Fitting an antibody to ribosomal protein bL17

How can an antibody grip a surface where charged side chains, which favor water, lie beside oily ones, which avoid it? That is the problem posed by this largely helical site on large ribosomal subunit protein bL17 from Flavobacteriales. All structures and binding outcomes here are computed predictions, not measurements.

Target sequence: MRHRKKNNNLGVISSHRKSMLSNMASSLIKRKRIMTTLAKAKALRKYIEPLLTKSKKNTIHSRRIIFQYLNDKQSVLELFENISSKIYNRPGGYTRIIKTGFRVGDSSETAMIELVDYNKCLGF

Starting antibody Fv: VH: QVQLVQSGAEVKKPGSSVKVSCKASGGSFSNADISWVRQAPGQGLEYLGEVQLKRGLINYNKKFKGRVTITADKSTSTAYMELSSLRSEDTAVYYCARNADSDDYTVSDFAYWGQGTMVTVSS VL: DVVMTQSPLSLPVTLGQPASISCRSSQSLLDEKGNTLLNWFQQRPGQSPRRLIYKVSNRASGVPDRFSGSGSGTDFTLKISRVEAEDVGVYYCMQSELYPFTFGQGTKLEIK

The two are predicted to dock like this:
């Protein structure tokens, strides 16, 4: 535990990766579902699930912390105004990933990631 | 040193809208939290919402169900609160308030208050 | 919403005597950093509110040392050690821990 590890999954993200995840998280919050690669969908889930949990307590602190990860004021507003109450009683697992096939040359698997409480689980 | 000067009193008809301005001087406007509070005649204080200008974050009291819109213009150091679909129950003095100008950790402590704007809603 | 309950709502006091105002919150105001975001305001007749105390016990600049705040958790108190004529007005507590921020009903302090 004394190793150079300063933080867990949310604390050490490159600026390029954080920018990508921030934009994807904001898009997911606004649109309730997005299409991406499976790898990016899994990374986004790890990024956004803690934020969805933190949104349940509506304080100055929680809004500022979530803004650091979303970097979009409209997403923060949507999260606290609408999403937090809809997910309030769910202890976790706010997102669902659905595999949707493969991209050119079968090199990248595609997926849809969505908010469970806003989308029916329909066969695609 | 921080001063908040609000726009003048207004008389409005039911169903209309009012927009109250709050011009700040002193301190750093771009890092301020500007809050809005009202007080009906003979009544207590009621929070309407705020804007945190550093990040552009807004919070509204859900009691007003989207009738309140809070904006700001950094170039003029002025915050605005608009209340739509006015009713007689909205007759009140409307105040803007600002947090203390201090370190990185800011809290909404309403350290500075504007002089208040009387809004009267009558037919 | 956090309900803030003040008592008494009316407080007649003799000049030079102490005064005490209670404020109770419907839930704990202790934040994650161990701070408690409880504030006190004075509103003199015909004037805007003025901050007296922030974070339970810190006096605002220019507030006389006869004003003091204390409390923790859900129970808070504003004390005036010796009431002066200029202290007439309405006193409000306010929590700024949880949105929406909420005020107590106010305590009207009057000189007997």
């Amino acid at each position: 535990m004394r190793h150079r590890k300063k933080n867990n999954n949310l604390g050490v993200i490159s600026s390029h990766r954080k920018s990508m995840l921030s934009n994807m998280a904001s898009s997911l919050i606004k649109r309730k579902r997005i299409m991406t690669t499976l790898a990016k969908a899994k990374a986004l889930r790890k990024y956004i699930e803690p934020l969805l949990t933190k949104s349940k307590k509506n304080t100055i602190h929680s809004r500022r912390i979530i803004f650091q990860y979303l970097n979009d004021k409209q997403s923060v507003l949507e999260l606290f105004e609408n999403i937090s109450s809809k997910i309030y009683n769910r202890p976790g697992g706010y997102t669902r990933i659905i595999k949707t096939g493969f991209r050119v040359g079968d090199s990248s698997e595609t997926a849809m990631i969505e908010l469970v409480d806003y989308n029916k689980c329909l066969g695609f | 040193q921080v001063q908040l000067v609000q726009s003048g009193a207004e008389v409005k008809k039911p169903g209309s809208s009012v927009k109250v301005s709050c011009k700040a001087s002193g301190g750093s406007f771009s890092n301020a939290d500007i809050s809005w509070v009202r007080q009906a005649p003979g009544q207590g204080l009621e929070y309407l919402g705020e804007v945190q200008l550093k990040r552009g974050l807004i919070n509204y009291n859900k009691k007003f169900k989207g009738r309140v819109t809070i904006t700001a213009d950094k170039s003029t150091s002025t915050a605005y609160m608009e209340l739509s679909s006015l009713r007689s129950e909205d007759t009140a003095v409307y105040y803007c308030a600002r947090n203390a100008d201090s370190d990185d950790y800011t809290v909404s402590d309403f350290a500075y208050w504007g002089q208040g704007t009387m809004v009267t809603v009558s037919s | 919403d956090v309900v803030m309950t003040q008592s008494p709502l009316s407080l007649p006091v003799t000049l030079g005597q102490p005064a005490s105002i209670s404020c109770r919150s419907s839930q704990s105001l202790l934040d994650e950093k161990g701070n408690t975001l409880l504030n006190w305001f004075q509103q003199r007749p015909g004037q805007s509110p003025r901050r007296l105390i922030y974070k339970v016990s810190n006096r605002a600049s220019g507030v006389p040392d006869r004003f003091s705040g204390s409390g923790s958790g859900t129970d808070f108190t504003l004390k005036i050690s010796r009431v002066e004529a200029e202290d007439v007005g309405v006193y409000y507590c306010m929590q700024s821990e949880l949105y929406p921020f909420t005020f107590g009903q106010g305590t009207k302090l009057e000189i007997k």

Numbering is sequential along each chain. Each round mutates the parent, meaning the best design so far.

Problem: What does light-chain Tyr99Ser do in CDR-L3?

Solution: Predicted binding is much weaker. The tyrosine rests against target Asn58, Thr59, Ile60 and Arg63, and shares a backbone hydrogen bond with Asn58. The mutant has no reliable pose, probably because serine cannot cover that patch.

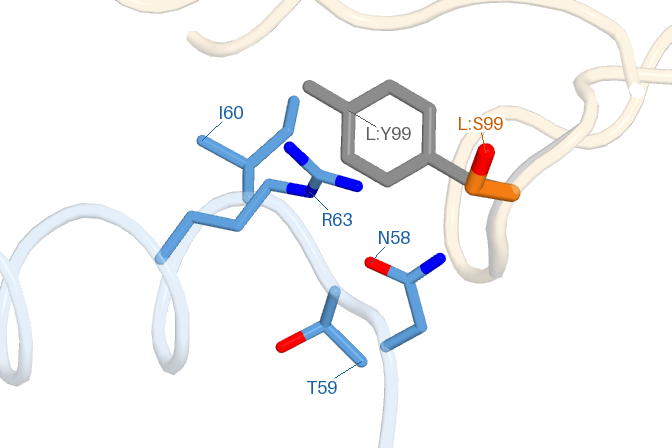
Light-chain Tyr99Ser overlaid on the parent's pose, with the old side chain gray, the new orange, and target Asn58, Thr59, Ile60 and Arg63 blue. Each close-up shows one of several predicted models, with close polar atoms joined by dashes; the description keeps to bonds found in a majority of the models.

Problem: How does heavy-chain Glu50Asp + Ser108Ala + light-chain Phe101Leu fare?

Solution: It is predicted to be very damaging, and its placement is uncertain. In the parent, light-chain Phe101 packs against target Ile60, heavy-chain Ser108 grazes it, and heavy-chain Glu50 has no steady partner. Losing the ring may matter, but no mutation is isolated.

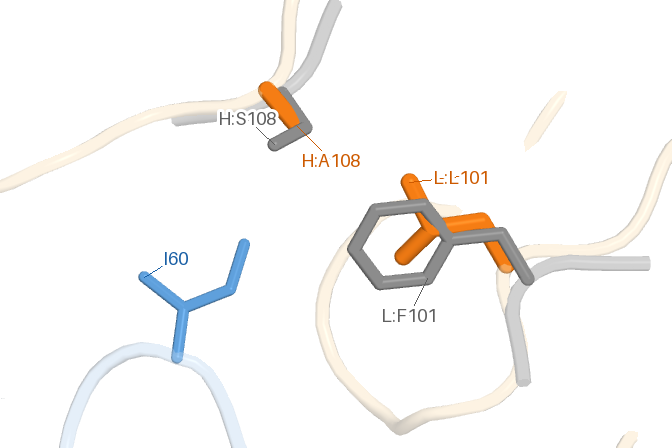
Heavy-chain Ser108Ala and light-chain Phe101Leu with target Ile60.

Problem: What follows from heavy-chain Thr106Trp in CDR-H3?

Solution: Predicted binding weakens sharply. Threonine lies against target Arg64, whereas the mutant finds no dependable pose. The much larger indole ring may not fit.

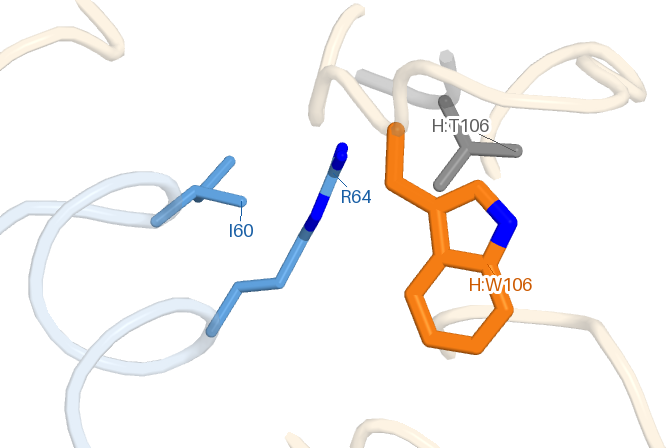
Heavy-chain Thr106Trp with target Ile60 and Arg64.

Problem: What about light-chain Leu98Asn in CDR-L3?

Solution: It is predicted to be tolerated, without gain, so the parent stays. Packing against target Thr59 gives way to glancing contact with Asn58 and Thr59, while heavy-chain Tyr60 picks up target Leu77. The leucine seems dispensable.

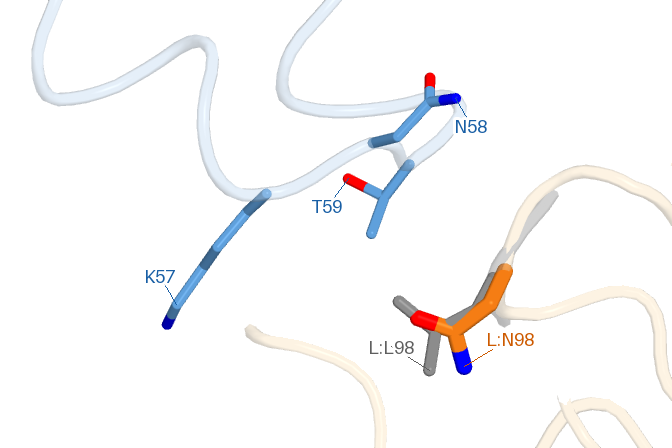
Light-chain Leu98Asn with target Lys57, Asn58 and Thr59.

Problem: How does heavy-chain Asp33Ser + Leu57Val + light-chain Phe101Trp compare?

Solution: Predicted binding is far weaker, with no trustworthy pose. Heavy-chain Asp33 has no steady contact in this parent, but Leu57 meets target Phe67, Lys73 and Val76, and light-chain Phe101 meets target Ile60. Resizing either hydrophobic side chain could spoil the fit.

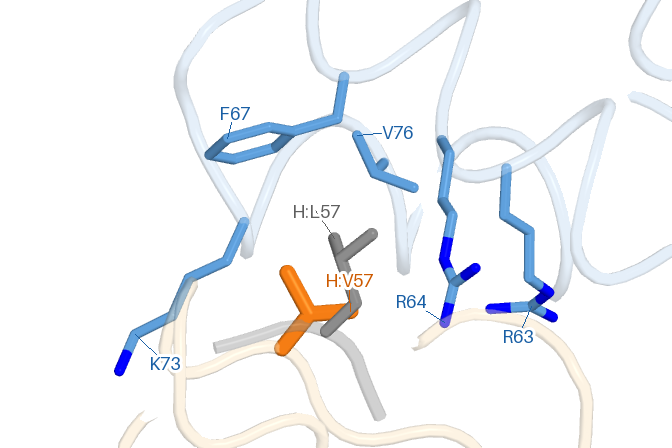
Heavy-chain Leu57Val on the parent's pose, with target Phe67, Lys73 and Val76.

Problem: What does heavy-chain Leu57Gly do alone?

Solution: It is predicted to be severely damaging. Glycine removes the CDR-H2 side chain that spans target Phe67, Lys73 and Val76, and no convincing pose emerges. Lost hydrophobic burial and a looser loop are plausible causes.

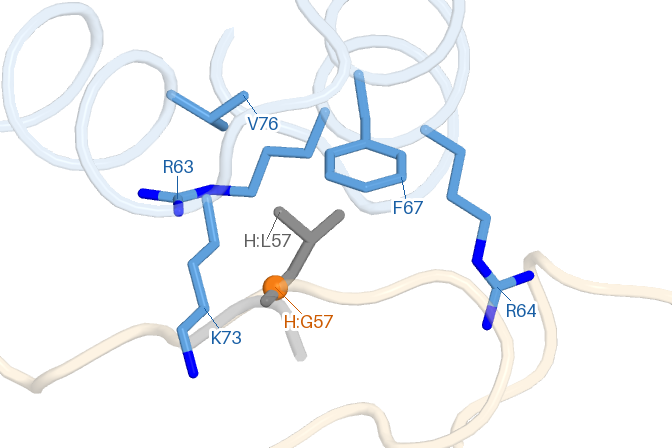
Heavy-chain Leu57Gly on the parent's pose, with target Phe67, Lys73 and Val76.

Problem: What comes of heavy-chain Gln52Asp in CDR-H2?

Solution: Predicted binding is much stronger, and this becomes the parent. Glutamine only brushes target Ile60, whereas aspartate forms a salt bridge with target Arg64, which heavy-chain Leu57 now contacts too. Giving that positive charge a negative partner probably explains the gain.

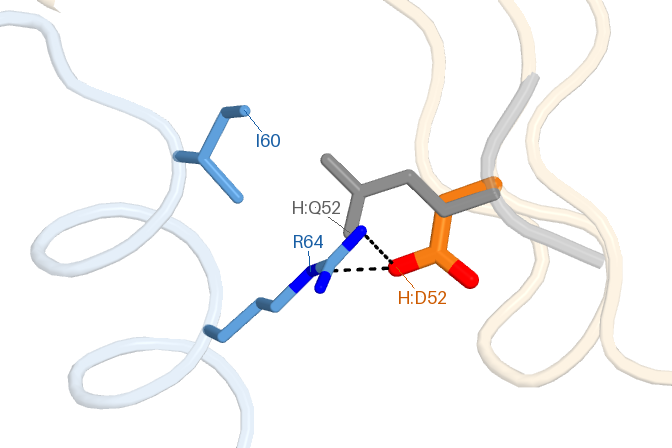
Heavy-chain Gln52Asp with target Ile60 and Arg64.

Problem: How does heavy-chain Arg55Ala, in the same loop, fare?

Solution: It is predicted to be highly damaging. The arginine packs against target Arg64 and Phe67, despite sharing Arg64's charge. Alanine only skims them, and heavy-chain Thr106 loses a backbone hydrogen bond to target Arg64. The packing apparently outweighs the repulsion.

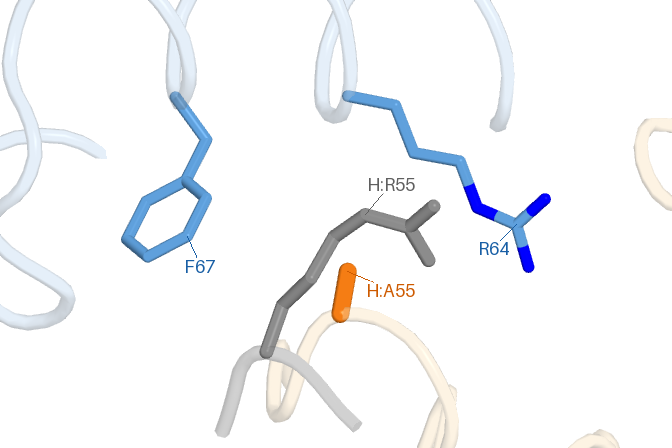
Heavy-chain Arg55Ala with target Arg64 and Phe67.

Problem: What does heavy-chain Ile34Val do in CDR-H1?

Solution: Predicted binding is essentially unchanged, and the parent stays. Neither side chain steadily touches the target.

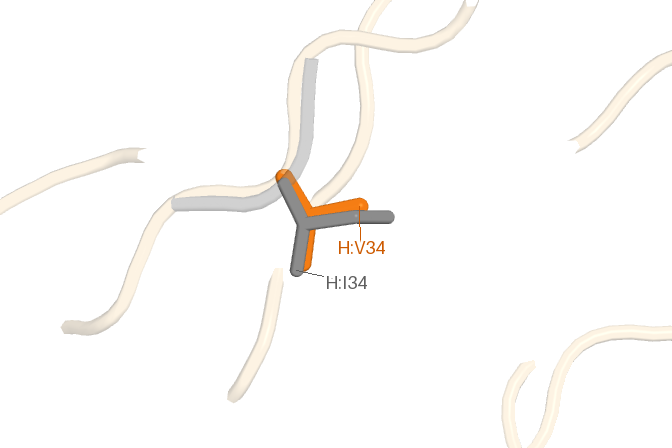
Heavy-chain Ile34Val, with no target residue near enough to draw.

Problem: What about heavy-chain Arg55Asp + Val107Phe + light-chain Glu97Gln?

Solution: Predicted binding is far weaker, and the pose is unresolved. The mutations remove heavy-chain Arg55's long side chain, add bulk near target Ile60, and neutralize the light-chain partner in a salt bridge with target Lys57. Any could contribute.

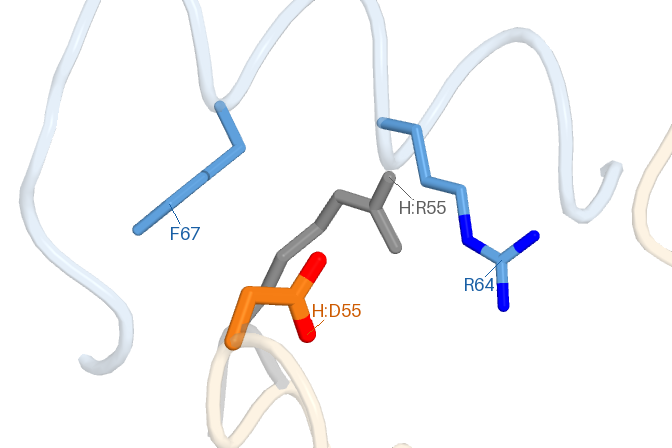
Heavy-chain Arg55Asp with target Arg64 and Phe67.

Problem: What follows from heavy-chain Gly56Ile in CDR-H2?

Solution: It is predicted to be very damaging. Isoleucine packs against target Lys73, which glycine hardly reaches, but heavy-chain Leu57 loses target Arg63. Perhaps glycine permits a backbone shape that positions its neighbor.

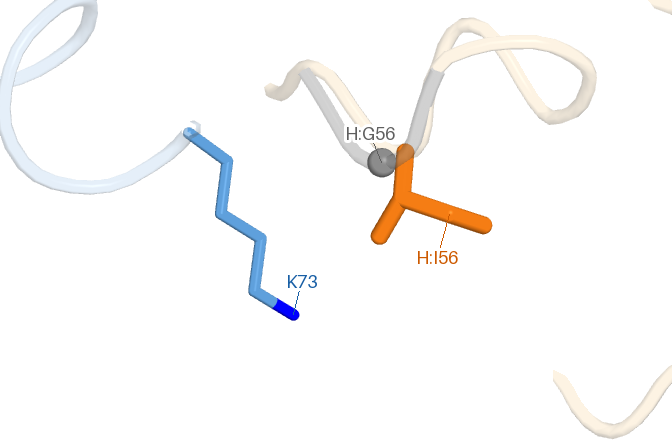
Heavy-chain Gly56Ile with target Lys73.

Problem: How does heavy-chain Asp33Arg + light-chain Glu97Trp + Tyr99Asn compare?

Solution: Predicted binding is weaker, and the pose changes. In the parent, the two acids pair with target Arg64 and Lys57, respectively, and the tyrosine covers the patch around target Asn58. Now the arginine hydrogen-bonds to target Asn89, the tryptophan meets target Asn89 and Arg90, and the asparagine bonds to target Ser85. These contacts apparently fail to repay the losses.

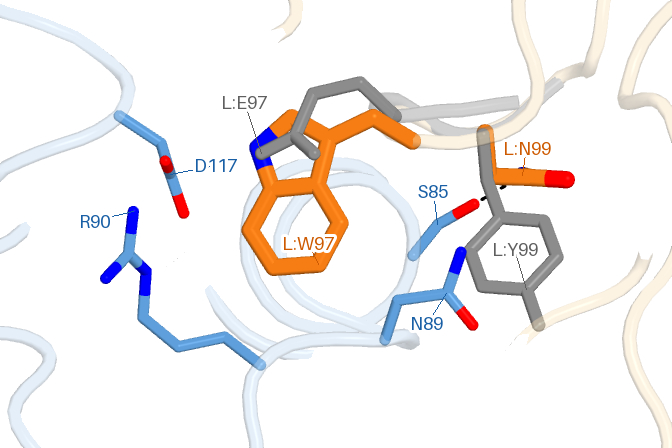
Light-chain Glu97Trp + Tyr99Asn, with the parent overlaid on the mutant's pose beside target Ser85, Asn89, Arg90 and Asp117.

Problem: What comes of heavy-chain Arg55Lys + Leu57Asp + light-chain Tyr99Phe?

Solution: The set is predicted to be severely damaging, leaving no credible pose. All three original residues pack against the target. Placing aspartate beside nonpolar target Phe67 and Val76 looks costly, though the conservative mutations may also hurt.

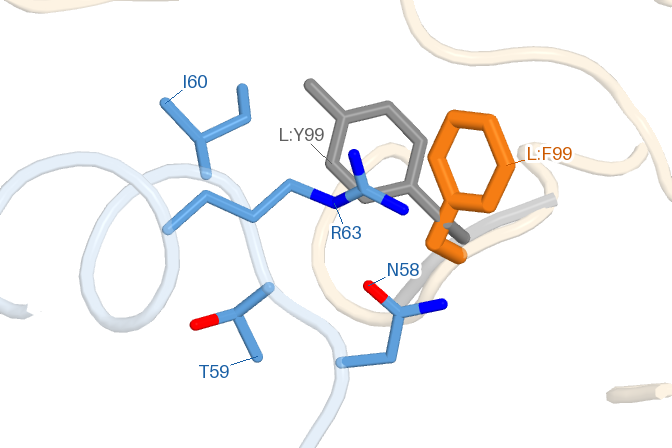
Light-chain Tyr99Phe on the parent's pose, with target Asn58, Thr59, Ile60 and Arg63.

Problem: How does heavy-chain Asp33Asn + Ile58Pro + light-chain Glu32Leu fare?

Solution: Predicted binding is weaker. Asparagine trades the salt bridge with target Arg64 for contact with Ile60, proline loses a backbone hydrogen bond to target Arg63, and leucine gives up faint contacts with target Lys57 and His61. Light-chain Tyr99 also loses its bond to target Asn58. Gains elsewhere, including a salt bridge from heavy-chain Glu50 to target Arg63, seem insufficient.

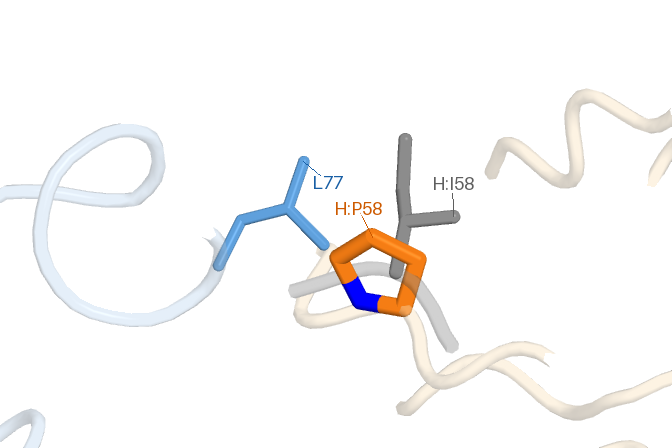
Heavy-chain Ile58Pro with target Leu77.

Problem: What does heavy-chain Arg55Lys do alone?

Solution: Predicted binding is much weaker. Lysine still lies against target Arg64 and Phe67, so the contacts do not explain the loss. Arginine's flat guanidinium group may stack in a way that lysine cannot.

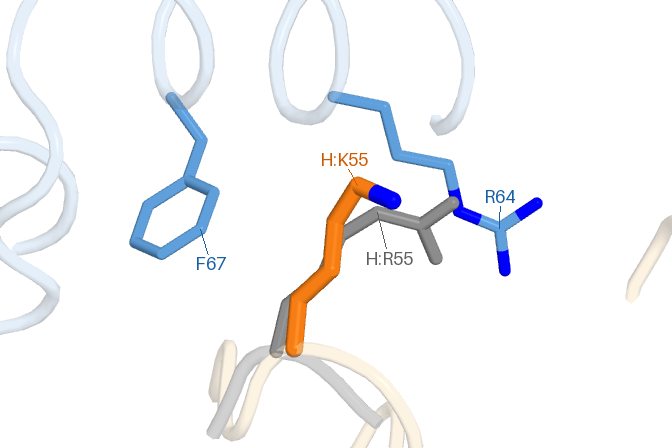
Heavy-chain Arg55Lys with target Arg64 and Phe67.

Problem: What about heavy-chain Ser30Asn + Ile58Leu + Asp109Ile?

Solution: It is predicted to be advantageous and is carried forward. On the heavy chain, position 30 still lacks steady contact, Leu58 keeps the backbone bond to target Arg63, and Ile109 newly grazes target Ile60. Heavy-chain Asp103 gains a salt bridge and a backbone hydrogen bond with target Arg64, while heavy-chain Asp52, Leu57 and Thr106 lose their hold on it. Heavy-chain Tyr105 settles against target Ile60. A rearranged CDR-H3 may explain the gain, but no single mutation can be credited.

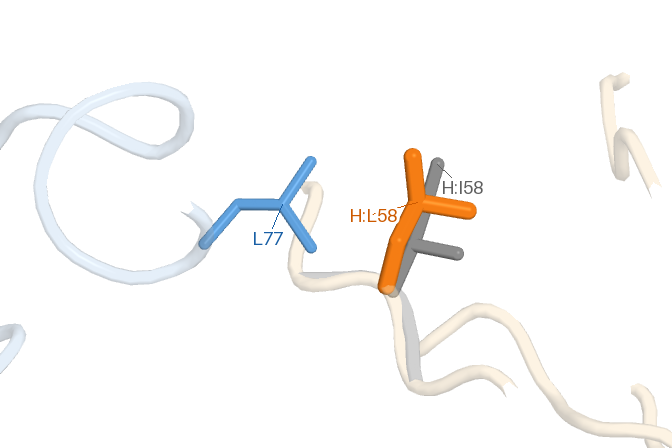
Heavy-chain Ile58Leu with target Leu77.

The best design overall carries heavy-chain Ser30Asn + Gln52Asp + Ile58Leu + Asp109Ile. Its predicted binding is much stronger than the starting antibody's, and its interface is modelled with confidence.

Final sequence: VH: QVQLVQSGAEVKKPGSSVKVSCKASGGSFNNADISWVRQAPGQGLEYLGEVDLKRGLLNYNKKFKGRVTITADKSTSTAYMELSSLRSEDTAVYYCARNADSDDYTVSIFAYWGQGTMVTVSS VL: DVVMTQSPLSLPVTLGQPASISCRSSQSLLDEKGNTLLNWFQQRPGQSPRRLIYKVSNRASGVPDRFSGSGSGTDFTLKISRVEAEDVGVYYCMQSELYPFTFGQGTKLEIK

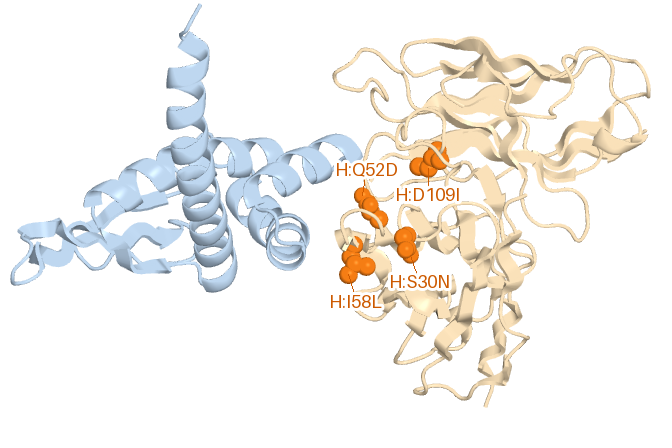
The whole final complex, with the target pale blue, the antibody pale orange and the mutated side chains as orange spheres.

What does this target want? The predictions favor an acidic partner for target Arg64, supplied by heavy-chain Asp52 along the way and by heavy-chain Asp33 and Asp103 in the end. Light-chain Glu97 likewise pairs with target Lys57. They also favor aromatic rings around target Ile60, from light-chain Tyr99 and Phe101 and heavy-chain Tyr105. In the heavy chain's CDR-H2, they favor arginine at 55, glycine at 56, leucine at 57 against target Phe67 and Val76, and a backbone at 58 that can bond to target Arg63.

The predictions argue against stripping down light-chain Tyr99 or heavy-chain Leu57, adding bulk at heavy-chain 56 or 106, and replacing heavy-chain Arg55, even with lysine.